The target was the molybdopterin synthase catalytic subunit from Planctomycetota.

Target sequence: MAERWEPVEVQVRDGPLDGARVDSWRPEGAGAVVVFEGIVRSEEDGRPIEGLEYEAYEPMAGRQMERICRELIDRYGLIAMRVAHSRGLVPVGACSFRLWVASAHRKEALQAMDAFIDMLKQDVPIWKRAVRVG

Starting minibinder: RSDEEFLKVAEKYLEERGDSIEKYKIIKDGDEYLVRVTLKNGKKMFVIIDENLKILPVPDKKY

Predicted complex (target, then binder):
């Protein structure tokens, strides 16, 4: 079977996202590739934390992220989107969320990236809680 | 089924727990419905309801 070209790739993964080679993803026709990384910071609400613990209601979480990607590709005329989101414990300093957007030009990629993050927080059944020091 | 039916189910579930819905959005996903709610106290959460109007268990706080 010929490899099907996928304009949308979504992954929900246990634990922190590794330092995958982001510069190797360049869909055909892309003039811009924009990558966003969500990194767990050492404080939440002014108090120190050891990490964040994420829960995702699957398969709905993955399907909703895929739906959002397809909607934004159509809305902004993008080439492709790729999403990875952690589930479970992600320690401080580690990556919990990565979003790739490929498009002909930068403006639509940046707009779509901002929109995706808003829609992720609003519509996708993923929860987080702080893991406090002590 | 209509948005009103899902809203009524979510309202009853939350009222039994001392919460009141201020805003909502319903998102269909296969045979399940995600009801995104904003409570009067400002808290945001989800209620997931199947096609038979049965609430499915989801975490609303950590253990």
């Amino acid at each position: 079977m010929a490899e099907r070209w996928e304009p949308v790739e979504v992954q929900v993964r246990d634990g922190p996202l590794d330092g995958a080679r982001v510069d190797s993803w360049r869909p055909e026709g892309a003039g811009a590739v924009v990558v966003f990384e969500g990194i767990v910071r050492s404080e939440e609400d002014g108090r120190p934390i050891e990490g964040l613990e994420y829960e995702a209601y699957e398969p709905m979480a993955g399907r909703q992220m895929e739906r959002i990607c397809r909607e934004l590709i159509d809305r902004y005329g993008l080439i492709a989107m790729r999403v990875a989101h952690s589930r479970g414990l992600v320690p401080v300093g580690a990556c919990s969320f990565r979003l790739w957007v490929a498009s002909a030009h930068r403006k639509e990629a940046l707009q779509a990236m901002d929109a995706f993050i808003d829609m992720l927080k609003q519509d996708v059944p993923i929860w987080k809680r702080a893991v406090r020091v002590g | 089924r209509s948005d009103e039916e899902f809203l009524k189910v979510a309202e009853k579930y939350l009222e039994e727990r001392g919460d009141s819905i201020e805003k909502y959005k319903i998102i269909k996903d296969g045979d399940e419905y995600l009801v995104r709610v904003t409570l009067k106290n400002g808290k945001k959460m989800f209620v997931i309801i199947d096609e038979n109007l049965k609430i499915l268990p989801v975490p609303d706080k950590k253990y």

All structures and binding outcomes here are computed predictions, not laboratory measurements.

## Trial 1: D29E/K62I

In the starting design, the first template, binder Asp29 touched target Met60 and formed a salt bridge with Arg63, while binder Lys62 had no steady partner. D29E/K62I ranked worse and could not be placed reliably on the target. Glutamate preserved the charge, but either its extra length or the isoleucine could have been responsible.

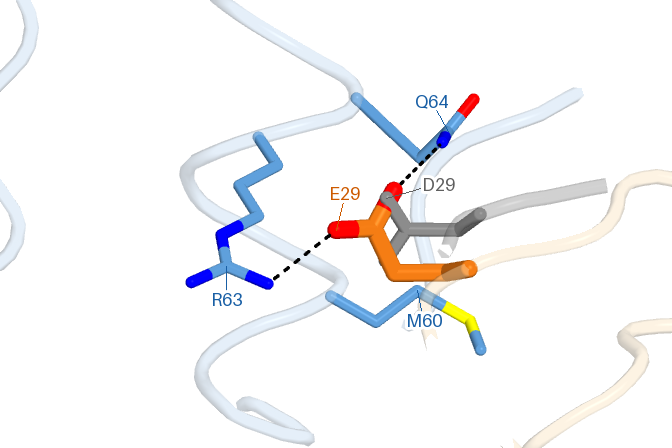
D29E near target Met60, Arg63 and Gln64, with the old side chain gray, the new one orange and target residues blue. Here and below, any dashes link polar atoms that lie close in one sampled model; the text follows the consensus of the predictions, so the two can differ.

## Trial 2: D29V/L34A/I48Y/K62W

Alongside binder Asp29 and Lys62, this trial replaced Leu34, which lay against target Met60 and Pro125, and Ile48, which met target Tyr57. The variant ranked worse, with no dependable pose. Removing a salt bridge and shrinking a hydrophobic side chain were both plausible costs.

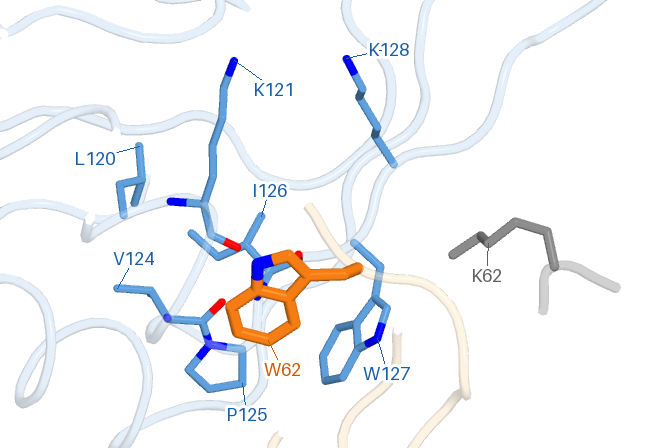
K62W laid onto the template's pose, near target Lys121, Trp127 and Lys128.

## Trial 3: D19G/K62N

Neither Asp19 nor Lys62, both in binder loops, touched the target consistently. The variant ranked about the same and was not kept. The new residues found no partners either, and binder Arg36 lost its hydrogen bond to target Gln122, apparently at little cost.

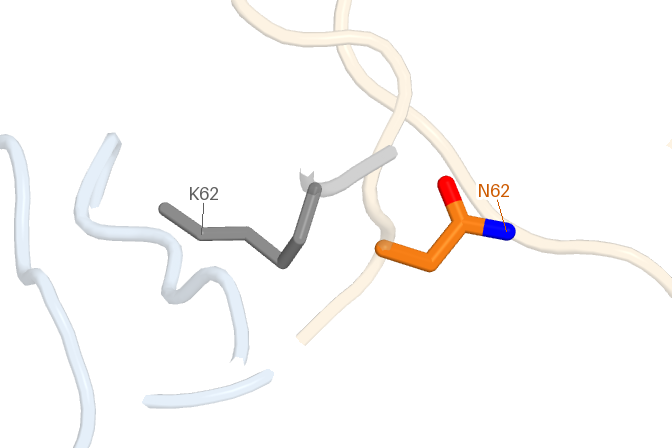
K62N, with the old binder laid onto the new pose.

## Trial 4: D29E/E32F/I48F/P59R

Besides binder Asp29 and Ile48, these replacements affected Glu32, hydrogen-bonded to target Tyr57, and Pro59, resting on target Glu55 and Trp127. The result ranked worse. Its placement was uncertain, and phenylalanine's inability to make Glu32's hydrogen bond was one possible cause.

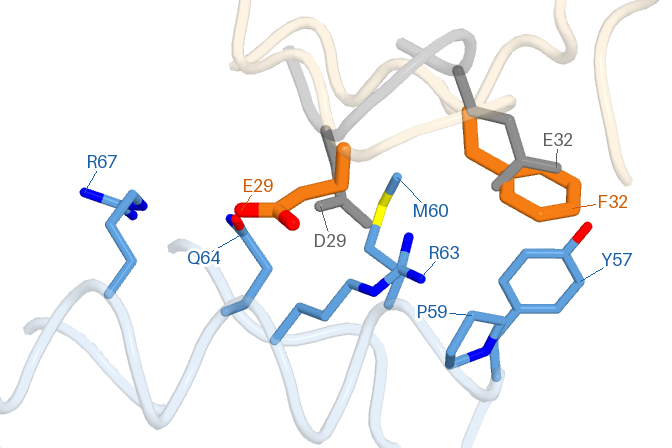
D29E/E32F near target Tyr57, Met60 and Arg63.

## Trial 5: F46V/Y63E

Phe46, on the binder's third strand, covered target Gln122 through Pro125 and Trp127, while the binder's terminal Tyr63 had no steady contact. This pair ranked worse. No reliable pose emerged, perhaps because valine could not span the surface the ring had covered.

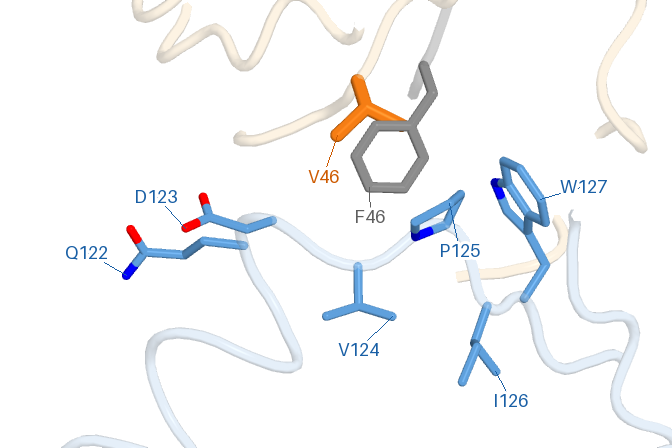
F46V near target Gln122, Val124, Pro125 and Trp127.

## Trial 6: P59V/K61N

Binder Pro59 sat on the fourth strand against target Glu55 and Trp127, and Lys61, in the binder's tail, lacked a regular partner. P59V/K61N ranked far better and became the template.

Val59 kept the Trp127 contact, and Asn61 hydrogen-bonded to the backbone of target Lys121. Binder Asp29 gained a hydrogen bond to target Gln64, while binder Lys62 and Tyr63 now engaged target Lys128 and His85, respectively. Valine suits strands better than proline does, so the pair may have helped seat the tail.

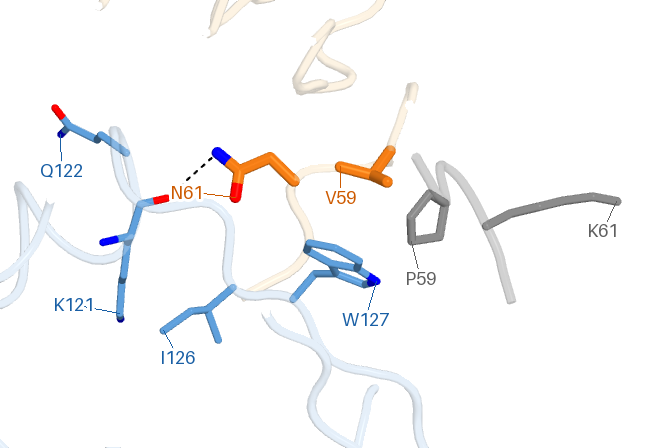
P59V/K61N near target Lys121 and Trp127, with the old binder laid onto the new pose.

## Trial 7: D19S/I21V

Binder loop residues Asp19 and Ile21 made no lasting target contact. With both replaced, the design ranked worse. The new residues also stayed off the target, though binder Arg36 and Phe46 lost interactions with target Gln122. Any effect was probably indirect.

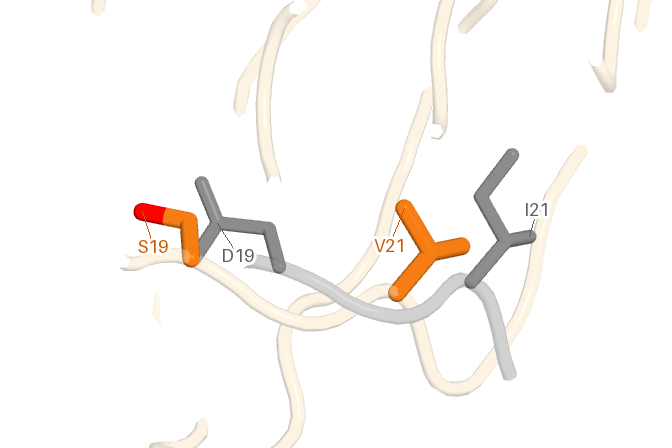
D19S/I21V, with no target residue close enough to draw.

## Trial 8: D29K/I48V/V59Y/Y63I

Binder Tyr63 hydrogen-bonded to target His85 and nestled against Leu120, Lys121 and Ile126. Binder Asp29, Ile48 and Val59 had partners including target Arg63, Tyr57 and Trp127, respectively. The variant ranked far worse and had no trustworthy pose. Lysine may have repelled Arg63, and isoleucine lacked tyrosine's ring and hydroxyl.

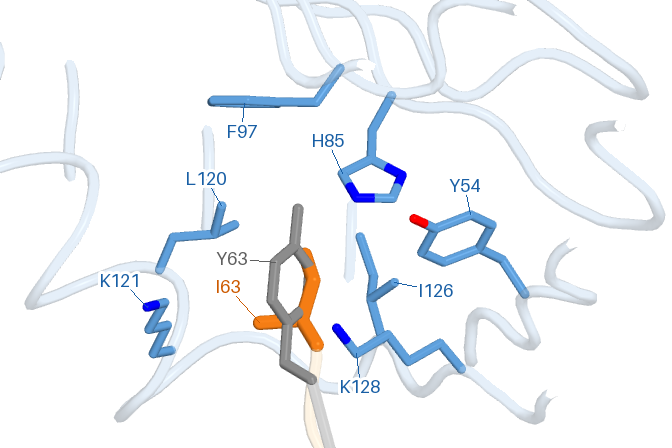
Y63I near target His85, Leu120, Lys121 and Ile126.

## Trial 9: F46L/N61Q

Binder Phe46 lay across target Gln122 through Pro125, and binder Asn61 bonded to target Lys121's backbone. These replacements ranked far worse. Leu46 reached only Asp123 and Pro125, Gln61 lost the hydrogen bond, and binder Lys25 lost its salt bridge to target Asp123. Both replacements kept their chemical class, suggesting that shape or length mattered.

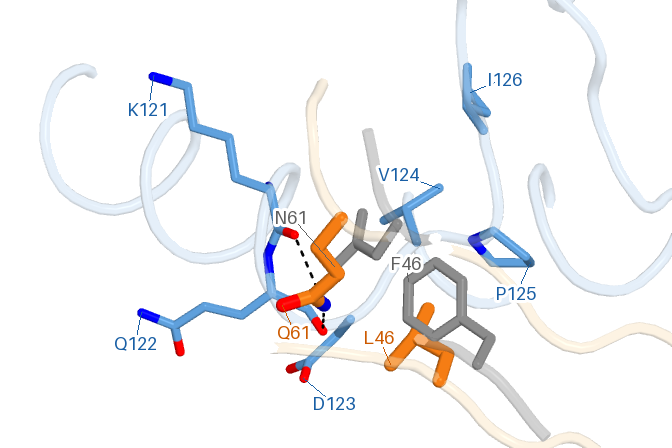
F46L/N61Q near target Lys121, Gln122, Asp123 and Pro125.

## Trial 10: G30E/K62N

Binder Gly30 sat in a loop without a steady partner, while binder Lys62 shared a backbone hydrogen bond with target Lys128. The pair ranked better and was carried forward. Glu30 touched target Arg63, a complementary charge, and Asn62 lay against Lys128 and bonded to its backbone. K62N had brought no evident gain in trial 3, so either Glu30 helped or asparagine needed a seated tail.

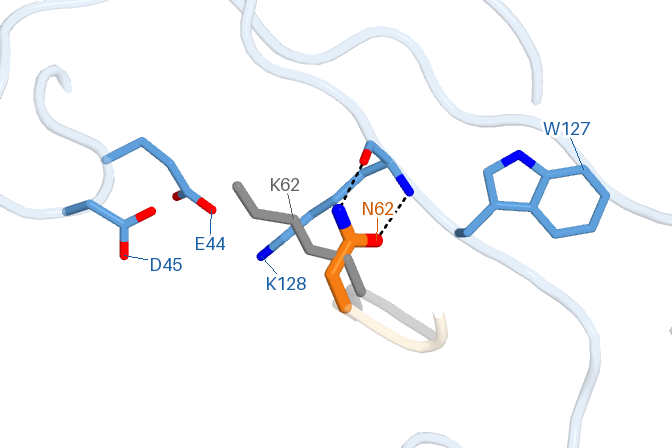
K62N near target Trp127 and Lys128.

## Trial 11: I48L/Y63G

Binder Ile48 touched target Tyr57, and binder Tyr63 occupied the site around target His85. The design ranked far worse, without a reliable placement. Losing the whole tyrosine side chain seemed the likelier cause, although leucine's different branching may have contributed.

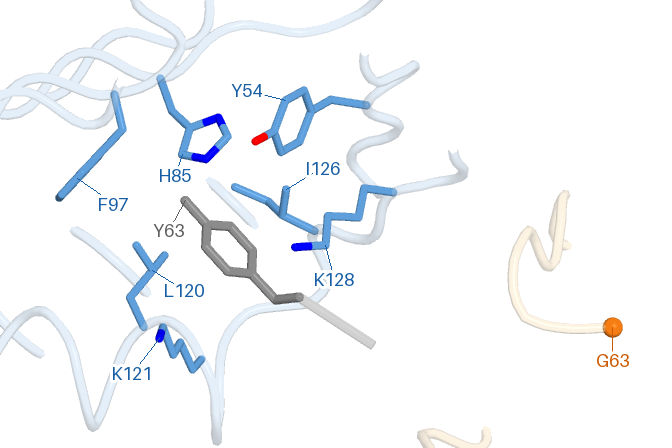
Y63G laid onto the template's pose, near target His85, Leu120 and Ile126.

## Trial 12: E32D/V59T

Binder Glu32 hydrogen-bonded to target Tyr57, and binder Val59 rested on target Trp127. E32D/V59T ranked far worse. Asp32 kept its contacts, but Thr59 only grazed Trp127, and hydrogen bonds to target Gln64 and Lys128 disappeared. Threonine trades a methyl group for a hydroxyl, probably a poor match for the tryptophan ring.

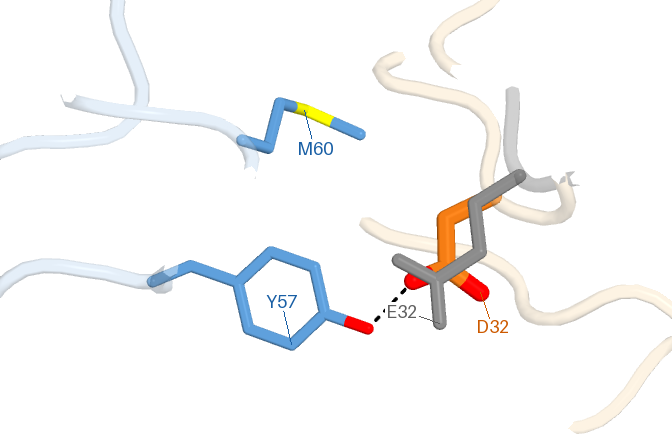
E32D near target Tyr57 and Met60.

## Trial 13: D29F/E32N/L56A/N61V

Binder Asp29, Glu32 and Asn61 made polar contacts with target residues including Arg63, Tyr57 and Lys121, while binder Leu56 brushed Tyr57. This combination ranked far worse. Its pose was uncertain, plausibly because phenylalanine and valine could not supply the side-chain bonds they displaced.

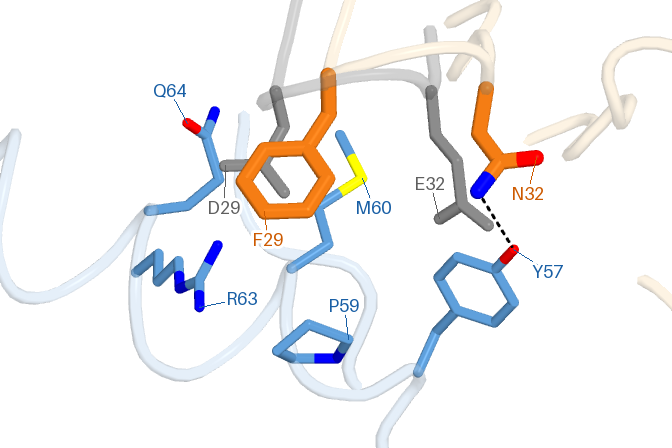
D29F/E32N near target Tyr57, Met60, Arg63 and Gln64.

## Trial 14: D29I/L34K/I48V/Y63R

Binder Asp29 and Leu34 both touched target Met60, while binder Ile48 and Tyr63 met target Tyr57 and His85. The variant ranked far worse and could not be positioned with confidence. Charges introduced at largely hydrophobic sites may have compounded the loss of Asp29's salt bridge.

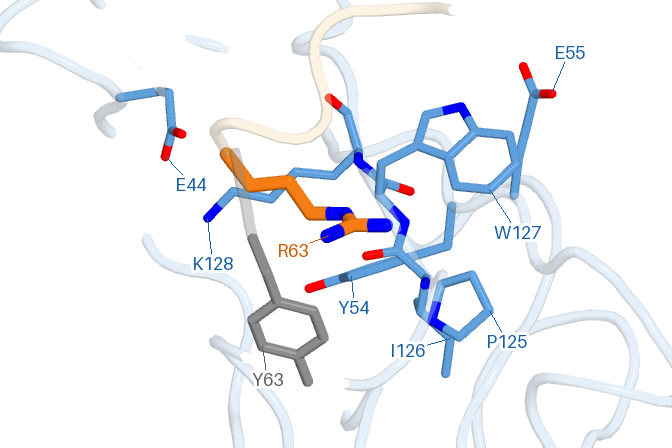
Y63R laid onto the template's pose, near target Tyr54, Ile126 and Trp127.

## Trial 15: E32Y/F46V/P57W/N62E

Binder Glu32 and Pro57 contacted target Tyr57, while binder Phe46 and Asn62 lay by target Pro125 and Lys128. Together the replacements ranked far worse. There was no dependable pose, as in trial 5, which cast suspicion on the shared F46V without isolating it.

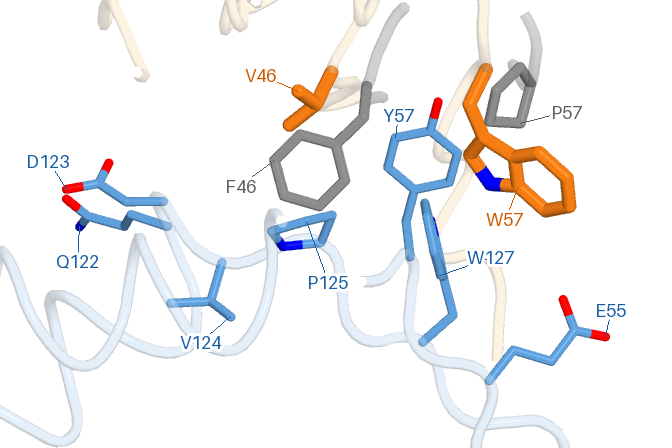
F46V/P57W near target Tyr57, Pro125 and Trp127.

## Trial 16: Y13W/S20I/E30M/M45W

Of these binder positions, only Glu30 steadily touched the target, at Arg63. The design ranked worse. Met30 kept that contact without the charge, while binder Leu34 lost target Met60 and binder Phe46 lost target Gln122 and Asp123. The bulkier residues may have shifted the binder's sheet.

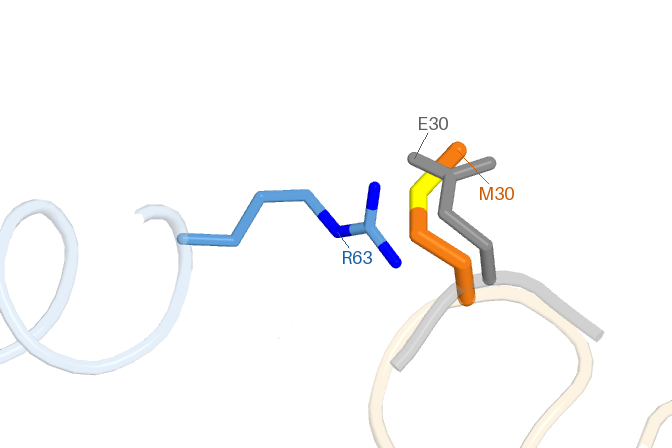
E30M near target Arg63.

## Trial 17: N41S/M45F/P57L/D60E

Binder Pro57 touched target Tyr57, binder Asp60 skimmed target Trp127, and binder Asn41 and Met45 had no steady partners. This variant ranked better, becoming the template. Leu57 reached both Tyr57 and Trp127, while the other replacements added no contacts. Bridging those rings was a plausible benefit, despite some lost packing against target Arg63, but leucine was never tested alone.

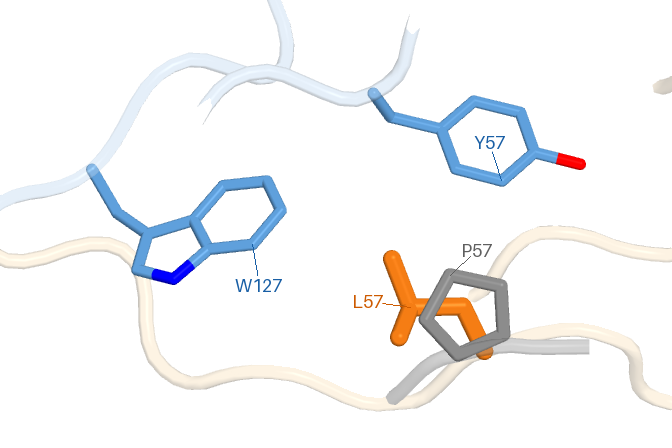
P57L near target Tyr57 and Trp127.

## Trial 18: D29E/Y63M

Binder Asp29 engaged target Met60, Arg63 and Gln64, and binder Tyr63 bonded to target His85. The pair ranked worse. Glu29 preserved the aspartate's interactions, whereas Met63 gave up His85 and Leu120 and reached target Tyr54, Trp127 and Lys128. That pointed to the missing tyrosine, though every design carrying D29E had ranked worse.

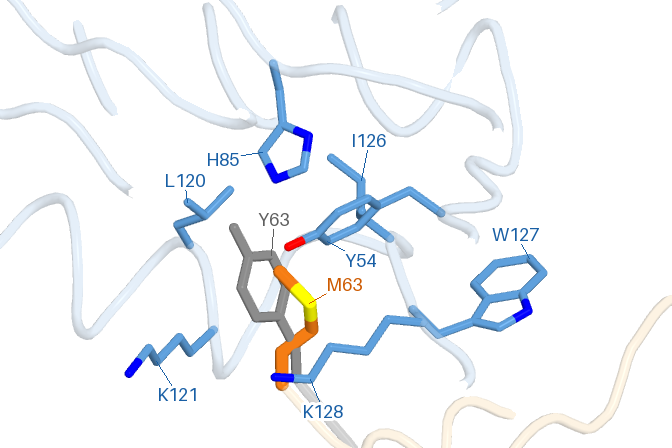
Y63M near target Tyr54, His85, Leu120 and Ile126.

## What the predictions favor

The best design came from trial 17. It carried G30E/N41S/M45F/P57L/P59V/D60E/K61N/K62N and ranked far better than the start, with a confidently predicted interface.

Final sequence: RSDEEFLKVAEKYLEERGDSIEKYKIIKDEDEYLVRVTLKSGKKFFVIIDENLKILLVVENNY

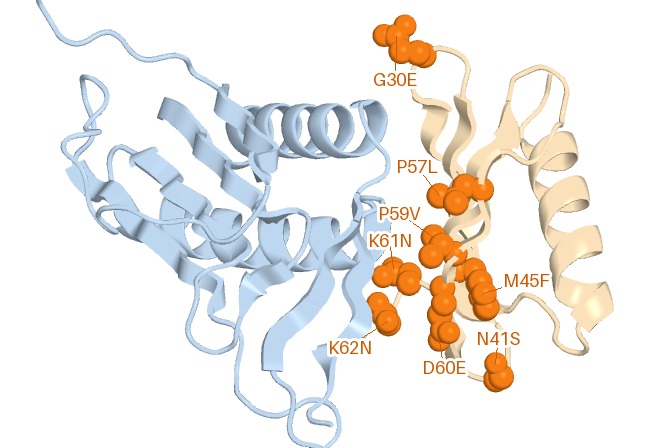
The final complex, with the target pale blue, the binder pale orange and changed side chains as orange spheres.

The predictions favor a hydrophobic binder face: Leu34, Phe46 and Ile48 over target Tyr57, Met60, Val124 and Pro125, with binder Leu57 and Val59 against target Trp127. Around it, they favor polar partners: binder Asp29 for target Arg63 and Gln64, Glu32 for target Tyr57, and positive Lys25 and Arg36 for target Asp123. In the binder's tail, they favor short amides at 61 and 62 for the target backbone, and tyrosine at 63 for target His85 and its hydrophobic neighbors.

The binder changes to avoid, all judged in combination with others, are shrinking Phe46, adding polarity at 34 or 59, lengthening Asn61, and replacing Asp29, Glu32, Ile48 or Tyr63.